# Nanobody changes against a thioredoxin domain-containing protein

The target was a thioredoxin domain-containing protein from Pseudomonadota: MLEPTDLEQFNQHLQSDGAVLVLFGGAHCGVCQVIKPKLESLISGQFPDITLLYVDCERQPGICGQSVVFSLPTVKLFLDGQLSLEKSRSFSLMELERELGRLIELWRP

The starting nanobody, numbered sequentially along its chain, was: QVQLQESGGGLVQAGGSLRLSCTTSGFTDSLKIVSWFRQAPGEEREFVGAISAKYGKEDYADSVKGRFTISRDNAKNTFYLQMNSLKTEDTAVYYCAAMREYLAPRVENFDYWGQGTQVTVSS

The two are predicted to dock like this:
Amino acid sequence: MLEPTDLEQFNQHLQSDGAVLVLFGGAHCGVCQVIKPKLESLISGQFPDITLLYVDCERQPGICGQSVVFSLPTVKLFLDGQLSLEKSRSFSLMELERELGRLIELWRP
Amino acid sequence: QVQLQESGGGLVQAGGSLRLSCTTSGFTDSLKIVSWFRQAPGEEREFVGAISAKYGKEDYADSVKGRFTISRDNAKNTFYLQMNSLKTEDTAVYYCAAMREYLAPRVENFDYWGQGTQVTVSS
Repeated sequence: MLEPTDLEQFNQHLQSDGAVLVLFGGAHCGVCQVIKPKLESLISGQFPDITLLYVDCERQPGICGQSVVFSLPTVKLFLDGQLSLEKSRSFSLMELERELGRLIELWRP
Repeated sequence: QVQLQESGGGLVQAGGSLRLSCTTSGFTDSLKIVSWFRQAPGEEREFVGAISAKYGKEDYADSVKGRFTISRDNAKNTFYLQMNSLKTEDTAVYYCAAMREYLAPRVENFDYWGQGTQVTVSS
């Protein structure tokens, strides 16, 4: 799971023609720490063409501000730079997997 | 500007087949996803399946997988829903919908809707 070093690097990932999933979290978010490894395993195993980013909102408040993140955890999927899916706070990884599968299958060539 | 028109609904016996058509007109080059939804009386609109307008990639609700197939004919600007092995619970008004973005195929994300066509499956 990649961690952008600053807002410029974060924006470079989002501007690519591709699929980028971002987990917004923080060191003091216990749920985020549980979800982070599970999400990493899901993406590497089933969605290898998704670039997975982690943003710590305490360390990168500018990124989370630009992304309009109001709660943790939040996941956002960008397809070709456009926000296509968002889940916040209490979401099911099973539901996320299903929606990701549906969107990625429809989006890819 | 984009207009959708469904056709091909009707009465069919359980186990039978029916093909619905969704004819598109207007500025259709920017459509990303075309989807079929259905609505039984007293229920909310339910996702049936979707096809990417450019690439022809398909996805379906679990309740219809293996029985329903979406296809398209670019020359006629028409998308089809082939429904096989029909069951009485497939009875609904079927809607064609389209949107210009790759968003989750939820009702609130679709910009364009047809008027609907009735499908009735009798036992």

All structures were generated by a model, and the effects on binding were predicted from them rather than measured.

## CDR3 beside the target strand

The first mutant carried L103->T in CDR3, where the binder's leucine rested against target S84. Computationally, it bound unfavorably compared with the parent sequence, meaning the best design so far. The model could not place it reliably on the target. A short, polar threonine may have covered this strand less well than leucine.

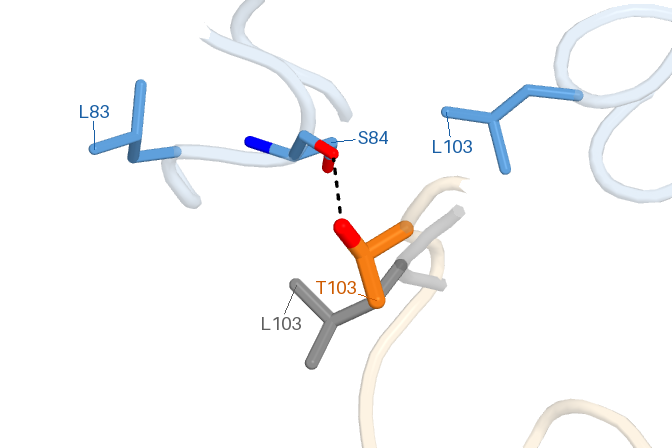
Binder L103->T is shown with the old side chain in gray, the new one in orange, and target L83, S84 and L103 in blue. Dashes in these pictures mark polar contacts in a single prediction; the description keeps to bonds found in a majority of the models.

L103->Y replaced the same leucine beside target S84 with an aromatic residue. With this change, predicted binding held steady, and the parent sequence stayed as it was. The tyrosine lay against target L83 as well as S84, so the site appeared to accept a larger side chain without rewarding it.

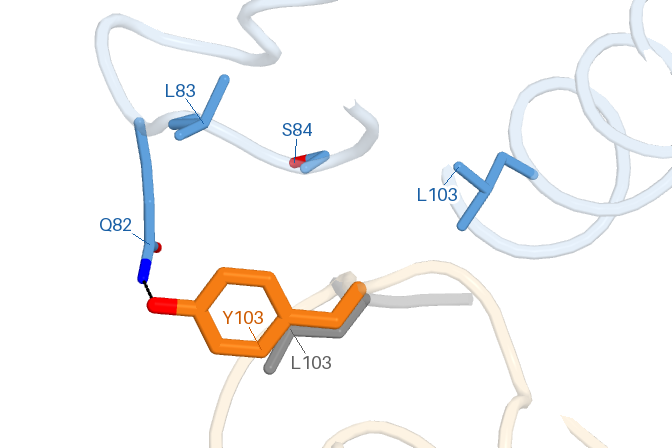
Binder L103->Y is shown with target Q82, L83, S84 and L103.

## CDR2 at the target's C terminus

Y55->R exchanged a CDR2 ring that leaned on target P109 for a long, positive side chain. The predicted verdict was that binding worsened. No dependable complex emerged, which left the cause unclear.

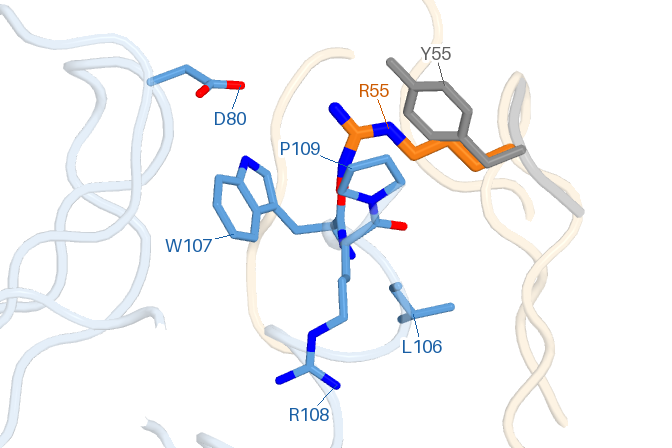
Binder Y55->R appears near target D80, L106, W107, R108 and P109.

## In and around the hydrophobic patch

Y102->Q altered a CDR3 tyrosine that lay against target L106 and W107 while its backbone hydrogen-bonded to target S84. This mutant's predicted affinity probably sank below that of the parent sequence. Its position on the target was uncertain, but a polar amide was plausibly a poor substitute for a ring among nonpolar side chains.

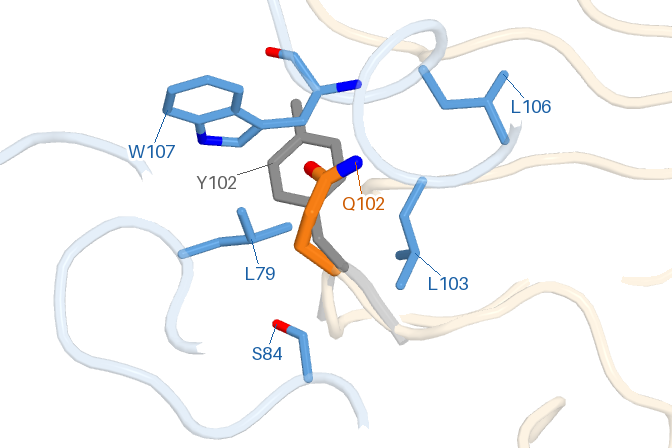
Binder Y102->Q is drawn with target L79, S84, L103, L106 and W107.

Y102->K put a charged chain in place of the same ring on target L106 and W107. The binder's modelled hold on the target was weaker, and no trustworthy arrangement was found. Burying a charge without a partner is costly, which may have compounded the loss of the ring.

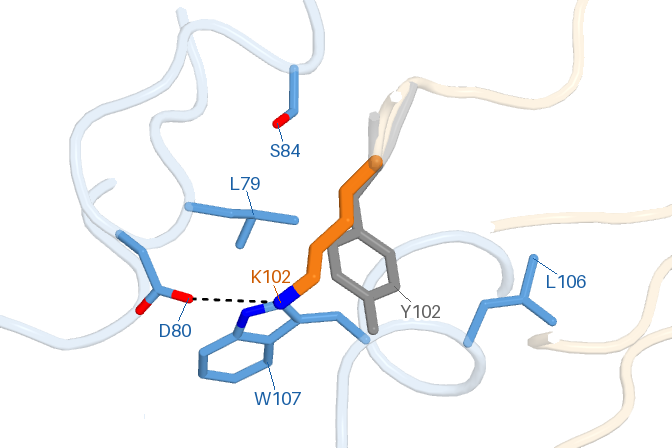
Binder Y102->K is drawn with target L79, D80, S84, L106 and W107.

D59->Q + Y102->L replaced that tyrosine along with a CDR2 aspartate, which touched target R102 and L106 and formed a salt bridge with the arginine. Computationally, the double mutant bound less well than the parent sequence. Its contacts could not be established. Losing the charge pair, the aromatic ring or both could have been responsible.

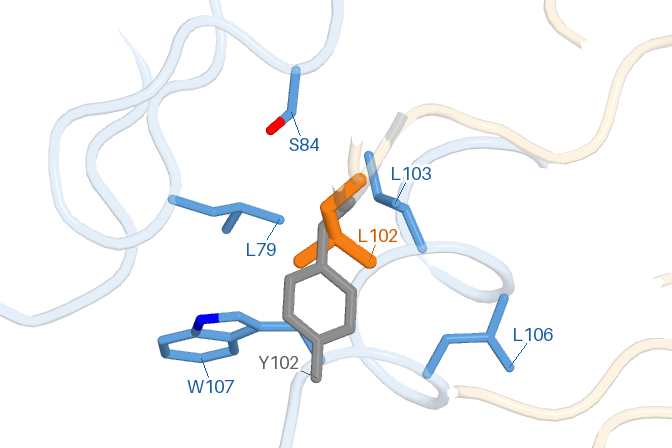
The Y102->L change in the binder is shown with target L79, S84, L103, L106 and W107.

S52->T added a methyl group to a CDR2 serine that sat against target L106. Introducing it gave looser predicted binding. The model did not settle on a binding geometry, so crowding by the branched side chain was only a possible explanation.

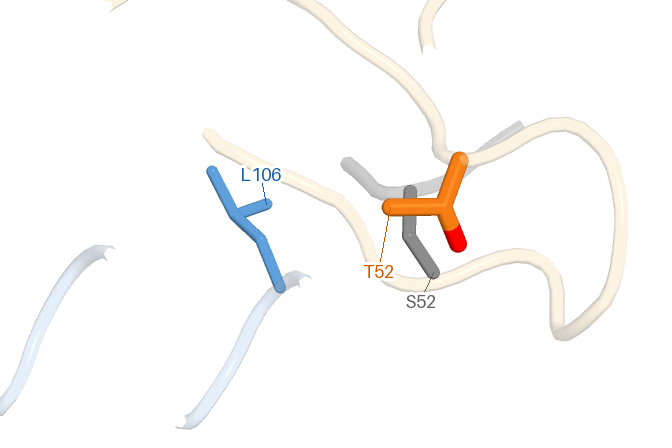
Binder S52->T appears beside target L106.

E101->Y replaced a CDR3 glutamate that only grazed target Q82. The computed verdict was worse binding, with no reliable placement of the binder. So marginal an original contact did not explain the result.

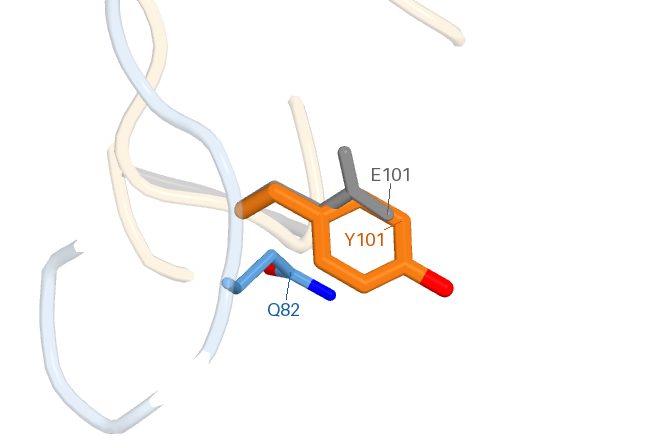
Binder E101->Y appears beside target Q82.

Y102->F removed just the hydroxyl from the binder ring that lay on target L106 and W107. Predicted affinity probably rose, and this mutant became the parent sequence. The phenylalanine kept those contacts and the backbone hydrogen bond to target S84, and it also reached target L79 and L103. Without the polar hydroxyl, the ring apparently settled better into the hydrophobic patch between strand and helix. The gain came even though binder S52 lost contact with target L106 and binder K57 lost its hydrogen bond to the backbone of target P109.

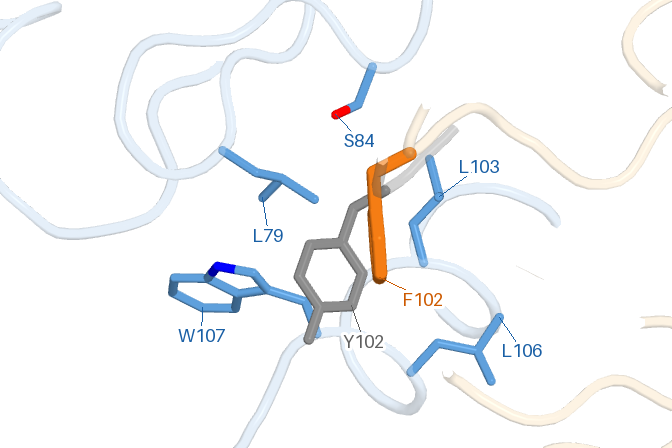
Binder Y102->F is shown among target L79, S84, L103, L106 and W107.

## Along the target helix and its tail

E58->T removed a negative charge from CDR2, at a residue that only brushed target E105 and L106. The binder's predicted hold was stronger, and the change joined F102 in the parent sequence. The threonine was just as peripheral, but binder S52 regained its contact with target L106. A small shift in the loop or less repulsion from target E105 may have helped, though the direct contacts at this position offered no explanation.

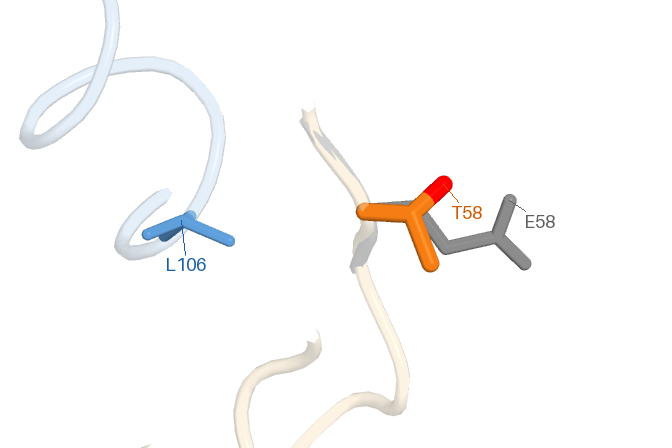
Binder E58->T is drawn with target L106.

R106->W replaced a CDR3 arginine that formed a salt bridge with target E99 while lying near the like charge of target K87. Computationally, this mutant bound far less favorably than the parent sequence, and it could not be placed with confidence. The salt bridge probably mattered more than any relief from repulsion, and the bulky indole may also have fitted poorly.

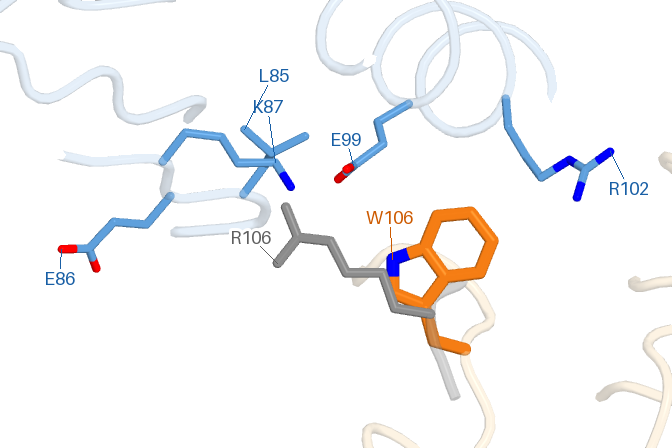
Binder R106->W is shown with target L85, E86, K87, E99 and R102.

F102->G stripped away the binder ring that nestled among target L79, L103, L106 and W107. With glycine there, predicted binding was much looser. No convincing complex formed in the model. The change presumably left the hydrophobic patch uncovered and may have made CDR3 more flexible.

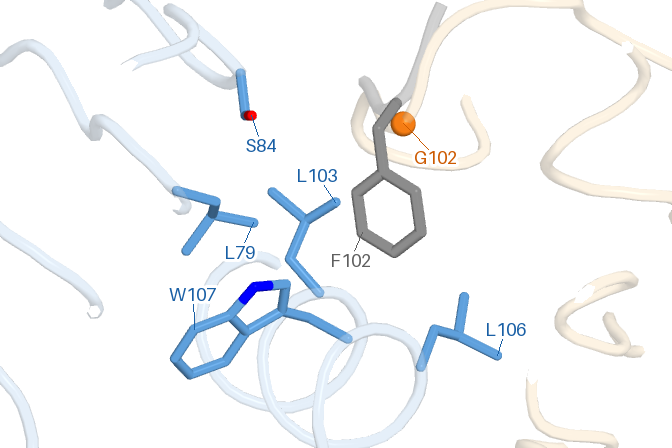
Binder F102->G is drawn with target L79, S84, L103, L106 and W107.

Y55->E put an acid in place of the binder tyrosine on target P109. The predicted verdict was steady binding, and the change was not kept. The glutamate found no lasting partner. Binder K57 lost its salt bridge with target E105 and its contact with P109, and binder S52 left target L106, while binder A104 gained contact with target L103. That gain may have offset the losses, and the ring at position 55 seemed dispensable.

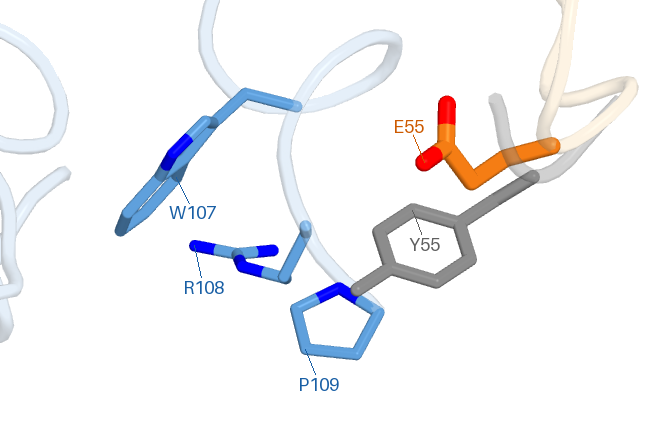
Binder Y55->E appears near target W107, R108 and P109.

K57->D + R106->F removed positive charges from both CDR2 and CDR3. Binder K57 had paired with target E105 and touched target L106 and P109, and binder R106 had paired with target E99. Predicted affinity probably fell far below that of the parent sequence. The binding geometry was unresolved. Losing the salt bridges and placing an acid near target E105 were plausible causes, but the effects of the two changes could not be separated.

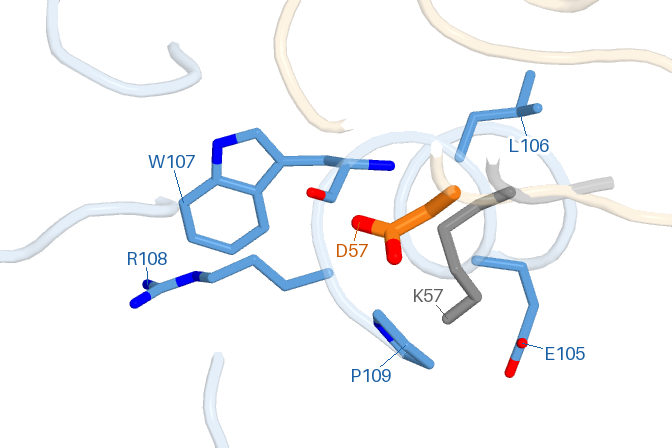
The K57->D change in the binder is shown with target E105, L106, W107, R108 and P109.

Y55->K + K57->R changed both the binder tyrosine on target P109 and the lysine that paired with target E105. The modelled hold on the target was stronger, and both changes entered the parent sequence. K55 hydrogen-bonded to the backbone of target W107. R57 kept the salt bridge and the contact with target L106, hydrogen-bonded to the backbone of target E105 and P109, and lay against target R108 despite their like charges. Long, positive hydrogen-bond donors plausibly suited the exposed carbonyls at the end of the helix, although neither change could be credited alone.

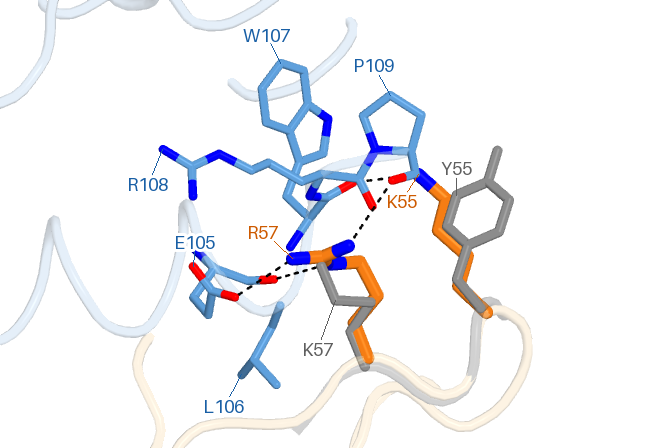
Binder Y55->K + K57->R is shown with target E105, L106, W107, R108 and P109.

## The hydrophobic patch and the helix end

K55->R + F102->Y altered the binder lysine bonded to the backbone of target W107 and the ring lying among target L79, L103, L106 and W107. Computationally, this mutant bound far worse than the parent sequence. R55 preserved the hydrogen bond and also touched target P109. Y102 kept its backbone bond to target S84, but of the hydrophobic residues it contacted only W107. The lost leucine contacts suggested position 102 as the cause, though this pair alone could not establish that.

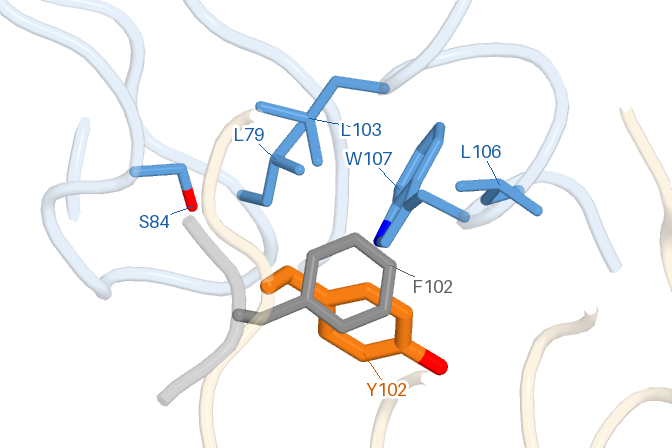
The F102->Y change from this binder pair is drawn with target L79, S84, L103, L106 and W107.

F102->Y alone returned the hydroxyl to the ring in the same hydrophobic patch, leaving binder K55 in place. This gave much looser predicted binding. The tyrosine again kept target W107 and S84 but lost L79, L103 and L106, and a new contact between binder I33 and target L106 did not compensate. The hydroxyl was thus enough to produce a large predicted loss, probably because it was costly to bury among leucines.

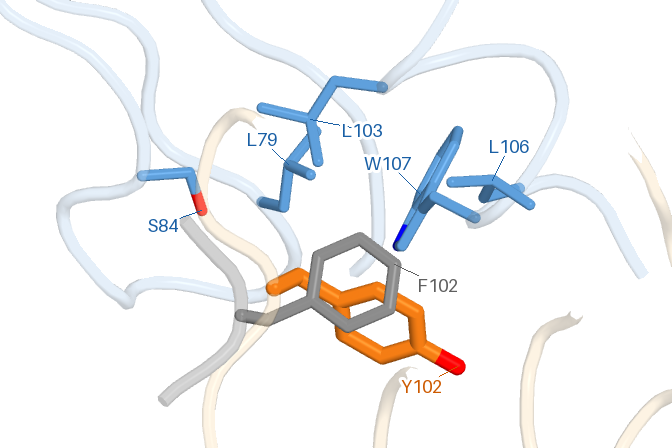
The single binder change F102->Y is drawn with target L79, S84, L103, L106 and W107.

## The margins of the interface

F110->Y added a hydroxyl to a CDR3 phenylalanine that had no persistent contact with the target. The computed verdict was unchanged binding, so the parent sequence was retained. The tyrosine made no lasting contact either, which probably explained why a hydroxyl mattered so little here.

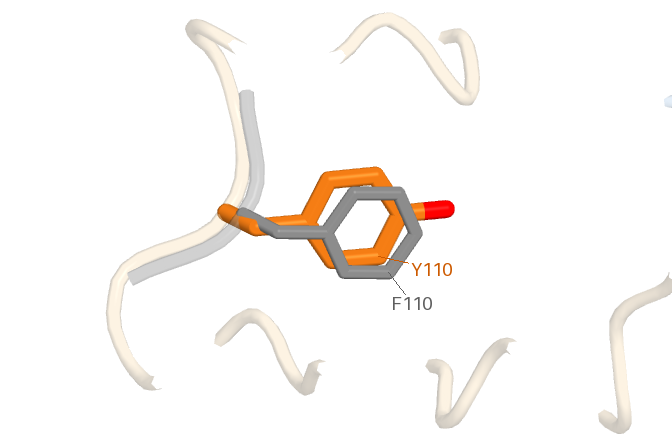
Binder F110->Y is shown with no target residue near enough to draw.

I51->D put a charge in place of a CDR2 isoleucine that only skimmed target L106. Predicted affinity probably stayed level with that of the parent sequence, and the change was not carried forward. The aspartate remained at the fringe. Elsewhere, binder S52 hydrogen-bonded to the backbone of target L106, binder K55 leaned on target W107, and binder A104 met target L103, all without a clear predicted benefit.

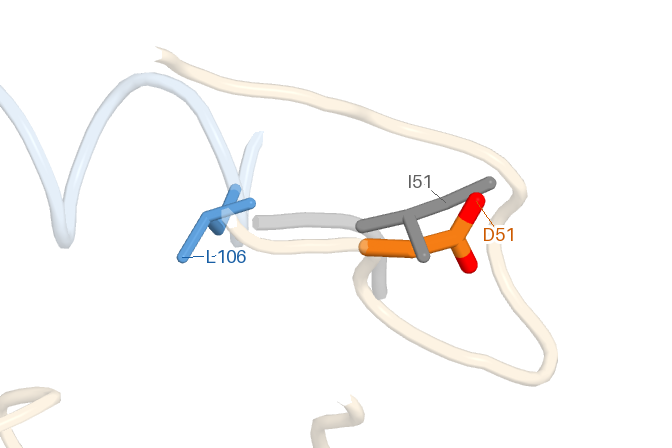
Binder I51->D appears beside target L106.

## The whole interface

The best design carried Y55->K + K57->R + E58->T + Y102->F. It was predicted to bind far better than the starting nanobody, and its interface was modelled with moderate confidence.

Its sequence was: QVQLQESGGGLVQAGGSLRLSCTTSGFTDSLKIVSWFRQAPGEEREFVGAISAKKGRTDYADSVKGRFTISRDNAKNTFYLQMNSLKTEDTAVYYCAAMREFLAPRVENFDYWGQGTQVTVSS

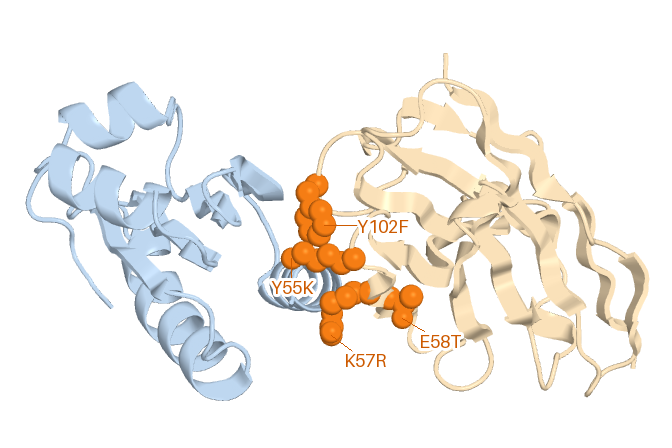
The whole final complex is shown with the target in pale blue, the binder in pale orange, and the side chains that differ from the start as orange spheres.

The predictions most clearly favored a nonpolar aromatic ring at binder position 102, where phenylalanine covered target L79, L103, L106 and W107. Next to it, binder position 103 accepted leucine or tyrosine against target S84, a residue that also hydrogen-bonded with the backbones of binder F102 and A104.

Around this core, the predictions favored positive side chains: arginine at binder 106 for target E99, and K55 together with R57 for target E105 and the backbone at the helix end. They also preferred threonine to glutamate at binder 58, and serine to threonine at 52. Binder F47, D59 and P105 against target R102, and binder A50 against target L106, completed the interface, although none was changed on its own.

The binder changes to avoid, by these predictions, were a hydroxyl on the ring at 102 or a polar, charged or missing side chain there, along with threonine at 103, tyrosine at 101 and arginine alone at 55. Both mutants that traded the salt-bridging arginine at binder 106 for an aromatic residue were also strongly disfavored.